The binder covers a surface of a DUF4157 domain-containing protein from Rhodobacterales where helices, strands and loops meet, mixing hydrophobic and charged side chains. The binder is a 126-residue nanobody, followed here through a ranked series of variants. All structures and binding effects are computed predictions, not measurements.

Target sequence: MRLALVLLALTSVAACTRPLTPAEMALVAPLHGPTLDTAAARITRAPGVGLFPITFDARPRTTCRERIVPPMTGRITAPTAGIVLFNRLFVSTPAHLPDYAAPFGPDQRLDLPAAMFLVHELTHVWQWQNRDLTGYHPARAFGEQVAMDDPYLFDANTSAPFLSHGYEVQASLVEEYLCCASLDPNGARTDRLKQLLREVMPVAEPEAFARPVWVPHEDDLPNICN

Starting binder: EVQLVESGGGVVQPGGSLRLSCAASAFTRKLGNMYWYRQAAGIERELIASIKNDGTIDYVKSVKGRFTISRDNSENTMYLQMNSLRAEDTGLYYCAKGPVLFFGGLAVSPDEPKYWGQGTLVTVSS

Here is the predicted structure of the unmutated complex.
């Protein structure tokens, strides 16, 4: 009985695991470039991930990330969508998609929030793969999460060096550049983020992100990345 | 890509029953918030039933007690069992699904449909 349960558990984990799709690899290539080994990355659906909620105050609507979703108010409690260990992204069942970067619908739009989630989480894989530079370890990243009220809160206009930021802010800065390059390629923040990220990775010019995108909240798009 | 396909519509007499199905092509078996909408001729599409990601179910007053929403997570299928049908239940029935929104390290399911089916017609006539 115990051997059969162990074998069943092993087969279940293997069935829930996949490599990046071609679209997902193409999404991150103009961001991390050769500094991320995408062939080593794996995505695993892990229902237990959603059992670890985080709680934070509604964030200021000063970032592209906040302005593309409907406004939130008050104090928010939400389940964690993903945890990265080494080269593997463990994703909660509600957050799991078969492809975060495939275009959808008749207009063939990129789901920009889904793409930003993947880029955020793959930046943790990047932090692991480049740990000589970043000092990254899953235990340090977890310690950051429990020590801070909101480790995802960041100043999108920061001039501090990239590596001086916490691991969640580093990942948030990369997803902010994807958002800004996609929606406001000529914005001042877009240019500042490009220069900041180029300290550590070869992000492409905003033209590489020119494509139809979908966002759930369209009212705040003009000059979203001033 | 998520696609929604409704089936089970048809012509039925008052007091009869129909069971609508909405098959989703999503990879995951847990689909977020899902909804049934109804549109009668000349009227705006109205929400009639919802089933949230956490299992919470809501109905509008006009169908409460007569309609039952359910979901088979193993088949990515939502159902609407419609009993004691009335002439005013005639209309085009749509299934809809809200998005899973990614937001930093979070995934939330807002109460706003993103994906729509093409609709299935229900006619209640004597």
């Amino acid at each position: 009985m115990r051997l059969a349960l162990v074998l069943l558990a092993l087969t279940s984990v293997a069935a829930c695991t996949r490599p990046l799709t071609p679209a997902e690899m193409a999404l991150v290539a103009p961001l991390h470039g050769p500094t991320l080994d995408t062939a080593a990355a794996r995505i695993t659906r892990a229902p237990g991930v959603g059992l670890f909620p985080i709680t934070f105050d509604a964030r200021p609507r000063t970032t592209c990330r906040e302005r593309i979703v409907p406004p939130m108010t008050g104090r928010i409690t939400a389940p964690t969508a993903g945890i990265v260990l080494f080269n593997r992204l463990f994703v909660s069942t509600p957050a799991h998609l078969p492809d975060y970067a495939a275009p959808f619908g008749p207009d063939q739009r990129l789901d920009l929030p889904a793409a930003m989630f993947l880029v955020h989480e793959l930046t943790h894989v990047w932090q692991w793969q480049n740990r000589d530079l970043t000092g990254y370890h899953p235990a340090r990243a977890f310690g950051e999460q429990v020590a801070m009220d909101d480790p995802y809160l960041f100043d999108a206009n920061t001039s501090a060096p990239f590596l001086s930021h916490g691991y969640e802010v580093q990942a948030s800065l990369v997803e902010e550049y994807l958002c800004c390059a996609s929606l406001d390629p000529n914005g001042a923040r877009t240019d500042r983020l490009k220069q900041l990220l180029r300290e550590v990775m070869p992000v492409a010019e905003p033209e590489a992100f020119a494509r139809p995108v979908w966002v759930p909240h369209e009212d705040d798009l003009p000059n979203i990345c001033n | 890509e998520v696609q929604l396909v409704e089936s089970g519509g048809g012509v039925v007499q008052p007091g009869g029953s129909l069971r609508l199905s909405c098959a989703a092509s999503a990879f995951t078996r847990k689909l977020g918030n899902m909804y049934w909408y109804r549109q009668a001729a000349g009227i705006e599409r109205e929400l009639i039933a919802s089933i949230k990601n956490d299992g919470t179910i809501d109905y509008v007053k006009s169908v409460k007690g007569r309609f039952t929403i359910s979901r088979d997570n193993s088949e990515n299928t939502m159902y609407l069992q419609m009993n004691s049908l009335r002439a005013e239940d005639t209309g085009l029935y749509y299934c809809a699904k809200g998005p899973v929104l990614f937001f930093g390290g979070l995934a939330v399911s807002p109460d706003e449909p993103k994906y729509w089916g093409q609709g299935t017609l229900v006619t209640v006539s004597s």

Numbering is sequential along each chain, with no antibody scheme. The starting binder makes contact through CDR3. Each step edits the template, meaning the best design so far, and edited residues are always the binder's.

## Step 1

T28H/F102K/G105F/K114A edits CDR1 and CDR3. Phe102 sits in a hydrophobic pocket of target Ala95, Leu97, Tyr100, Pro113, Ala114 and Phe117, and Gly105 shares a backbone hydrogen bond with target Ala81. Thr28 and Lys114 have no regular partners.

The predicted interaction suffers, and the template stays. No reliable complex emerges; burying lysine's charge or crowding position 105 could be responsible.

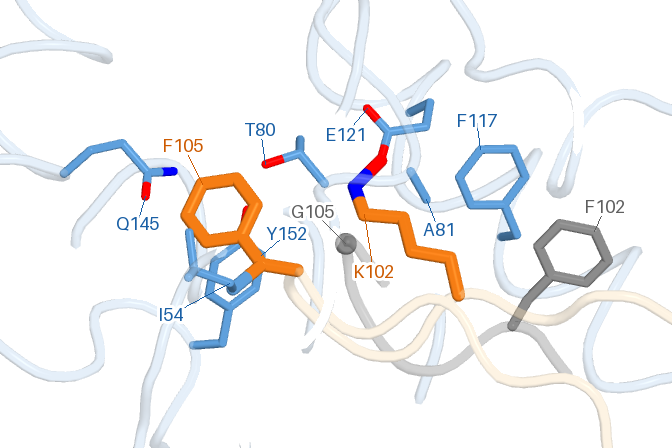
F102K/G105F near target Ala81 and Phe117, with old side chains gray, new ones orange and target residues blue. The close-ups each come from a single predicted structure, whose polar contacts are dashed; the text goes by what most predictions agree on, which may be fewer bonds.

## Step 2

F27M/T28K/F102L/A107L changes two unengaged CDR1 residues, the pocket's Phe102, and Ala107, which rests on target Ala95.

The computed verdict is beneficial, and this becomes the template. Leu102 fills less of the pocket, but Leu107 covers target Pro94 and Ala95 and bonds backbone to backbone with Pro79. Binder Pro110 also gains target Pro70 and Met72. Leu107's reach plausibly helps, though no edit is isolated.

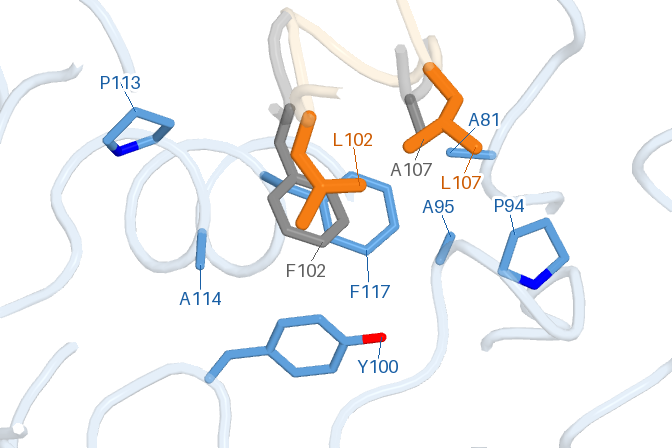
F102L/A107L with target Pro94, Ala95 and Phe117.

## Step 3

L101F/L102F replaces Leu101, lying against target Val69 and Pro216, and Leu102 in the pocket.

With these edits, the template is predicted to be outperformed, so both carry forward. Phe101 adds target Pro70, and Phe102 adds target Ala81, Leu97 and Pro113. The rings probably fill these nonpolar sites better, although binder Val108 and Pro110 lose their contacts.

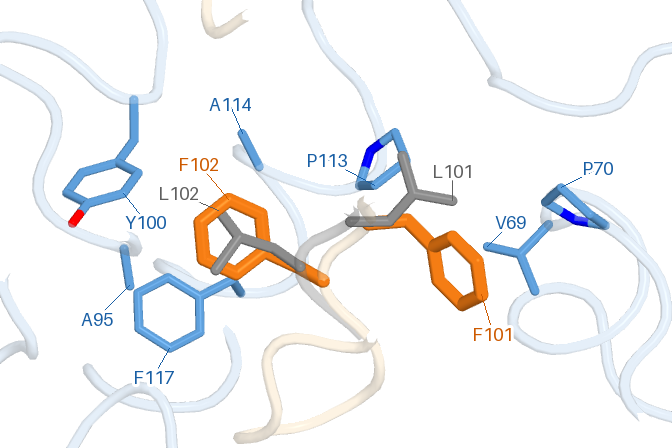
L101F/L102F with target Val69, Pro70 and Tyr100.

## Step 4

F101L/F102M/F103R/G104F removes both rings, plus Phe103, which lies against target Phe56, Arg65, Glu66, Val69 and Met72. Gly104 only grazes the target.

Engineered into the template, these edits greatly loosen predicted binding and are dropped. The binder cannot be placed confidently. Lost aromatic packing and an arginine near target Arg65 are possible causes.

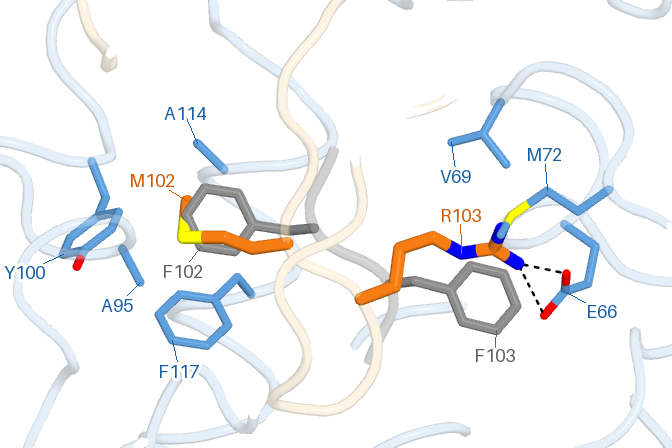
F102M/F103R near target Glu66, Met72 and Phe117.

## Step 5

R29Y/P99I/F102Y/K114R alters the pocket ring and three glancing residues: Arg29 near target Leu97, and Pro99 and Lys114 near target Pro70.

The mutant should bind about as the template does, and is not kept. Tyr102 retains the pocket and hydrogen-bonds to target Ala95's backbone. Tyr29, Ile99 and Arg114 also gain contacts. The new hydrogen bonds may merely replace bonds to water.

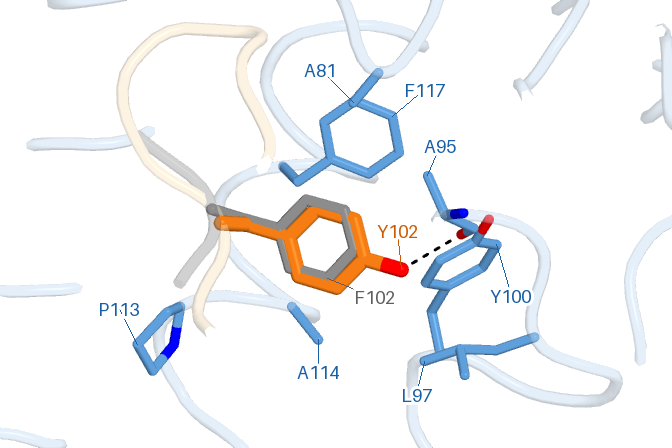
F102Y with target Ala95, Tyr100 and Phe117.

## Step 6

N53R/F103Y/G104Y/G105L changes CDR2's Asn53, which skims target Pro94, along with Phe103 on its patch and the glycines near target Tyr152 and Ala81.

The modelled interaction is essentially unaffected, and the template stands. Tyr103 hydrogen-bonds to target Arg59 and Glu66, and Tyr104 and Leu105 both reach target Tyr152. The contacts do not explain why nothing is gained.

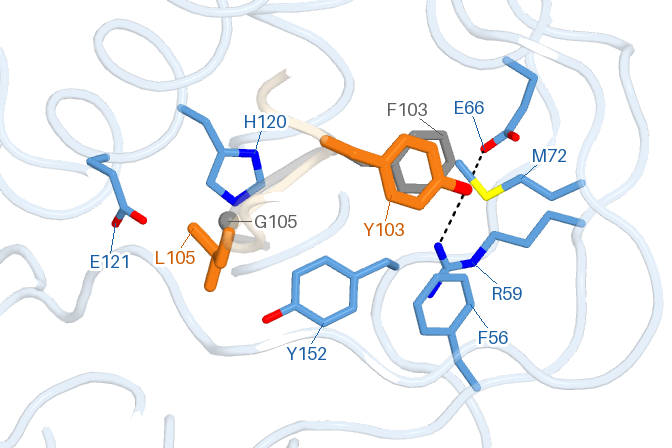
F103Y/G105L with target Arg59, Glu66 and Tyr152.

## Step 7

F102E/V108N replaces the pocket ring and Val108, which brushes target Met72 and Ala78.

The predicted verdict is strongly detrimental, and the edits are discarded. The binder docks differently, with Glu102 at target Pro94 and Asn108 bonded to target Asp111. The pocket probably cannot accommodate a buried carboxylate.

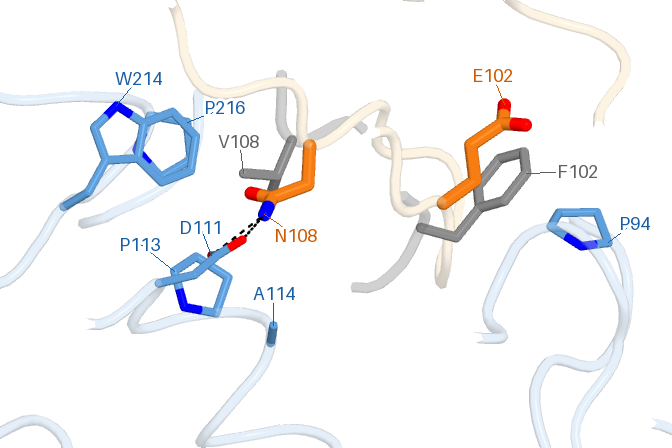
F102E/V108N near target Pro94 and Asp111, with the old binder laid onto the new pose.

## Step 8

G105S/P110W changes Gly105, held to target Ala81 by its backbone, and Pro110, currently without a steady partner.

The variant is expected to outperform the template, and replaces it. Ser105 keeps the backbone bond, hydrogen-bonds to target His120 and Glu121, and touches Tyr152. Trp110 lies across target Pro70, Pro71 and Met72. Either could help: serine fits small polar spaces, and tryptophan stacks well on prolines.

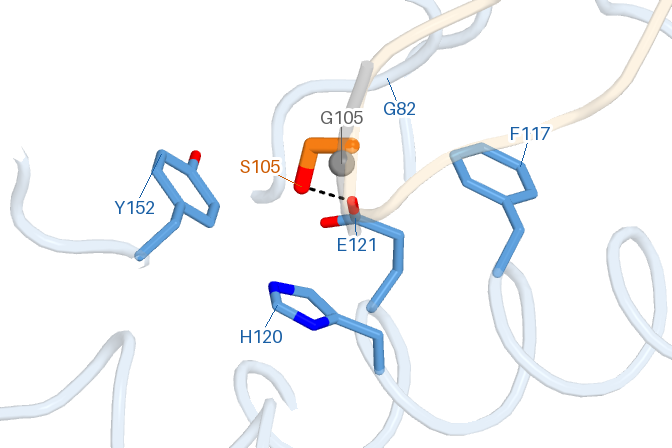
G105S with target His120, Glu121 and Tyr152.

## Step 9

F102L/V108T edits the pocket ring and Val108, now resting on target Met72.

Built into the template, the pair sharply loosens predicted binding and is rejected. Leu102 keeps only target Tyr100, Ala114 and Phe117. Thr108 still meets target Met72, but Trp110 loses it. An underfilled pocket, a hydroxyl against methionine, or both may be responsible.

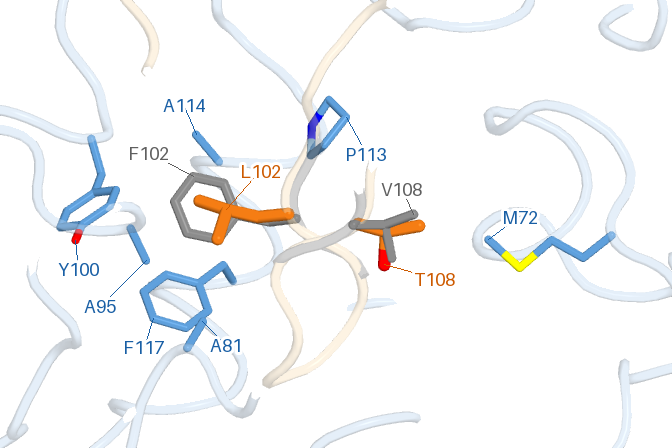
F102L/V108T with target Met72, Tyr100 and Phe117.

## Step 10

F103Q/G104K/L107M/V108Y replaces Phe103 and Gly104 near target Arg65, Leu107 on target Pro94 and Ala95, and Val108 on target Met72.

The mutant is expected to bind less avidly than the template, which stays. Gln103 hydrogen-bonds to target Arg65 and Glu66 but sheds hydrophobic contacts. Lys104 forms a salt bridge with target Glu66, close to the like charges of Arg59 and Arg65. Met107 loses the backbone bond. These costs probably outweigh the new pairings.

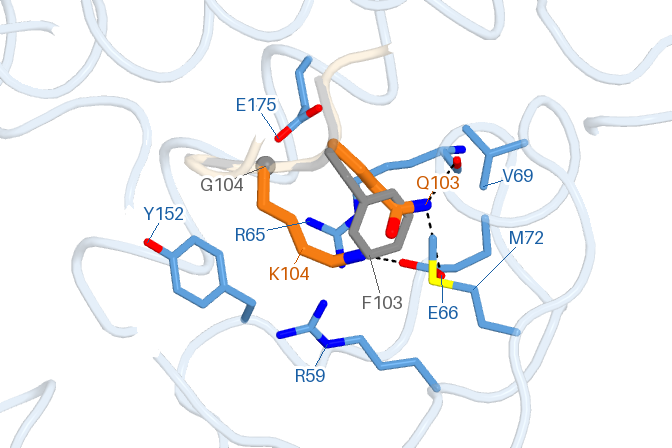
F103Q/G104K with target Arg59, Arg65 and Glu66.

## Step 11

R29S/F102R/L106S/V108I changes Arg29, salt-bridged to target Asp111; Phe102 in the pocket; Leu106, on target Ile54, Phe56 and Ala78; and Val108, on target Met72.

The predicted interaction suffers badly, and nothing carries forward. No dependable pose results, plausibly because two hydrophobic anchors turn charged or polar.

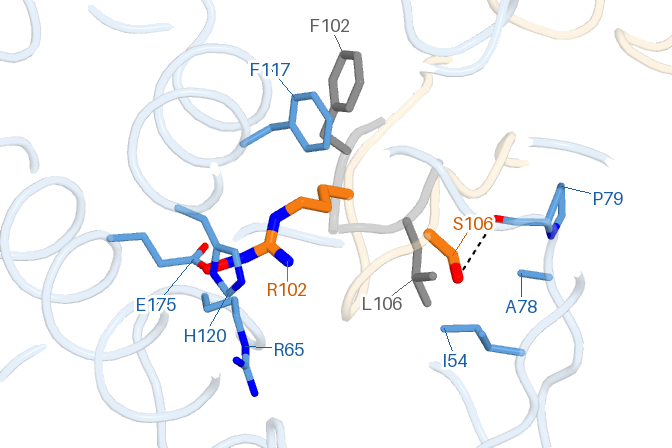
F102R/L106S near target Ile54, Ala78 and Phe117.

## Step 12

G104W/L106I enlarges Gly104, which skims target Arg65, Phe117 and Glu175, and reshapes Leu106 on the target's strands.

The computed verdict is inconsequential, so the template remains. Ile106 keeps the same partners, and Trp104 meets target Phe56, Arg59, Arg65 and Tyr152. Lost hydrogen bonds to target His120 and Pro79 may offset that packing.

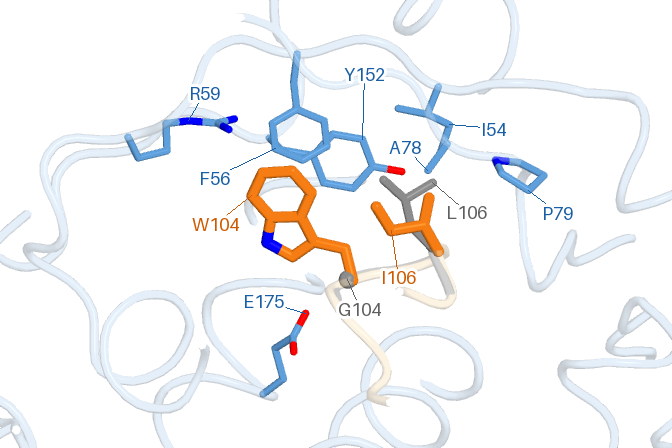
G104W/L106I with target Ile54, Phe56 and Tyr152.

## Step 13

F103Y/S105G adds a hydroxyl to Phe103, beside target Glu66, and removes the one linking Ser105 to target His120 and Glu121.

The template is predicted to be matched, and is retained. Tyr103 bonds to target Arg59 and Glu66, while Gly105 keeps only its backbone bond. Either the changes cancel, or Trp110 supplies most of step 8's gain.

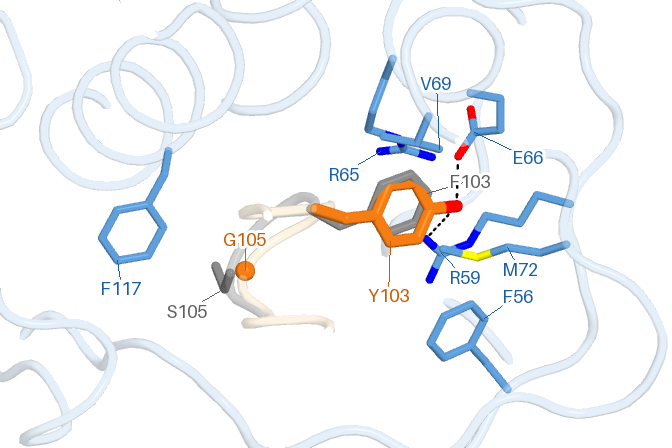
F103Y/S105G with target Arg59, Glu66 and Phe117.

## Step 14

F102G/W110F strips the pocket side chain and shrinks Trp110, which covers target Pro70, Pro71 and Met72.

In the template, these edits greatly loosen modelled binding and are dropped. Gly102 hardly reaches the target, and Phe110 shifts to target Val69 and Pro70. The emptied pocket is probably the larger cost.

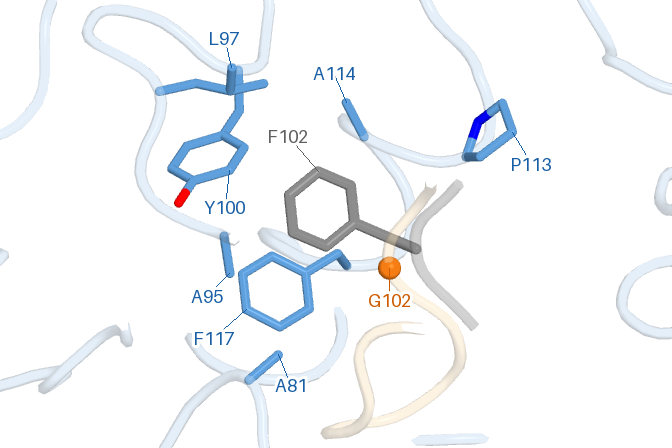
F102G with target Tyr100, Pro113 and Phe117.

## Step 15

F102L/F103Y edits the pocket ring and its neighbour, which spans target Phe56 and Met72.

The mutant is predicted to bind like the template, which stays. Leu102 loses the same contacts as in step 9, while Tyr103 bonds to target Arg59 and Glu66. Leucine is therefore tolerable here: either Tyr103 compensates, or V108T accounts for much of that earlier loss.

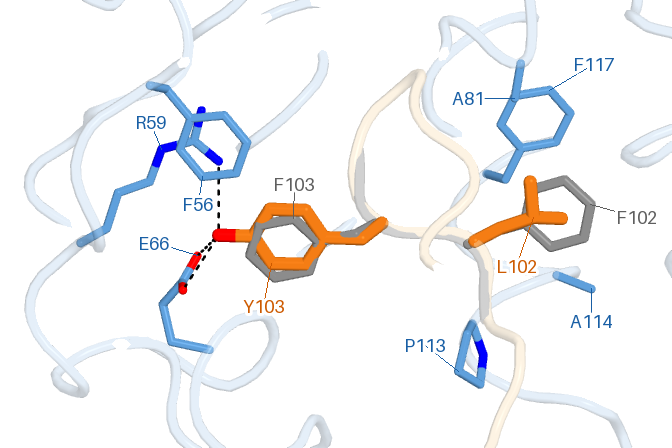
F102L/F103Y with target Arg59, Glu66 and Phe117.

## Step 16

F101I/V108Y replaces Phe101, on target Val69, Pro70, Met72 and Pro216, and Val108, also on Met72.

The computed interaction suffers heavily, and the template stands. Ile101 leaves that loop, touching only target Pro113 and Pro216. Tyr108 adds target Ile76 and Ala78, but Trp110 loses target Pro71. Disturbed packing along the loop is the likely cause.

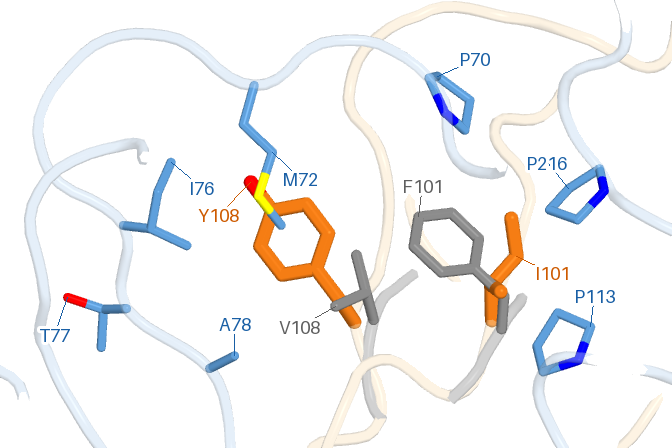
F101I/V108Y with target Met72, Ile76 and Pro216.

## Step 17

M27F/K28T restores the starting CDR1 residues; neither Met27 nor Lys28 holds a steady contact.

The mutant is expected to bind more avidly than the template, and succeeds it. Phe27 rests on target Gly105 and Pro106, Thr28 stays free, and binder Lys30 bonds to target Pro94's backbone. Phe27 lacks this contact at the start, so any benefit from it may depend on the remodelled CDR3.

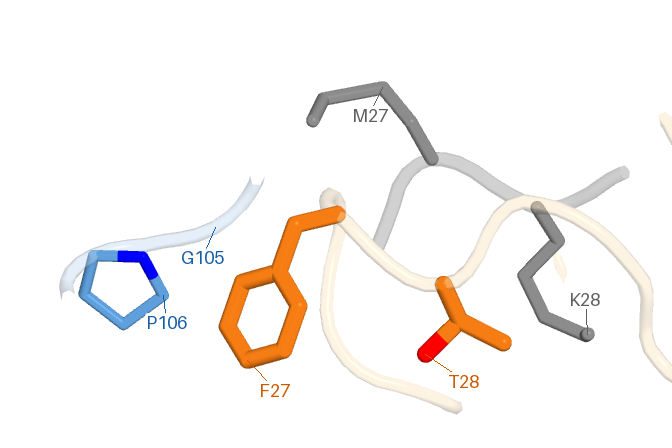
M27F/K28T with target Gly105 and Pro106.

## What the predictions favor

The step 17 variant is the best overall, with predicted binding far better than the start, from which it differs by L101F/G105S/A107L/P110W.

Final binder: EVQLVESGGGVVQPGGSLRLSCAASAFTRKLGNMYWYRQAAGIERELIASIKNDGTIDYVKSVKGRFTISRDNSENTMYLQMNSLRAEDTGLYYCAKGPVFFFGSLLVSWDEPKYWGQGTLVTVSS

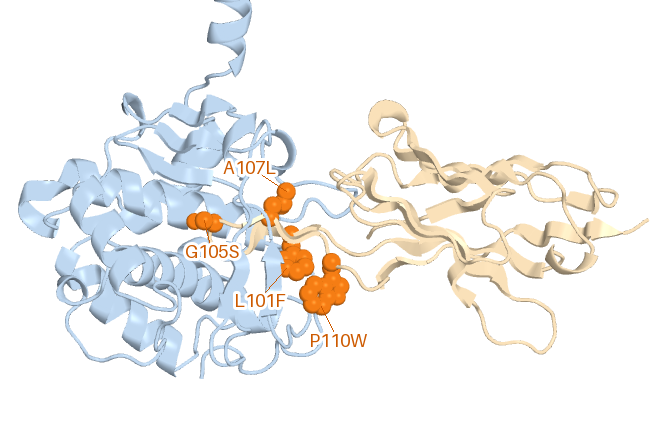
The final complex, target pale blue and binder pale orange, with side chains that differ from the start as orange spheres.

The predictions favor a hydrophobic, aromatic CDR3. Binder position 102 suits phenylalanine or tyrosine in the pocket, with leucine tolerated in some combinations. Phe101, Trp110 and phenylalanine or tyrosine at 103 cover the target loop from Val69 to Met72. Leucine or isoleucine suits 106, and leucine suits 107. Serine or glycine serves at 105, whose backbone pairs with the target, and aromatic bulk at 104 brings no evident gain. In CDR1, Phe27, Arg29 and Lys30 extend the interface.

The predictions disfavor charge or glycine at 102, loss of the rings at 101 and 103, and positive charge beside target Arg59 and Arg65. Val108 is best kept, since every variant replacing it ranks lower. Because all edits come in groups, these single-position preferences remain inferences.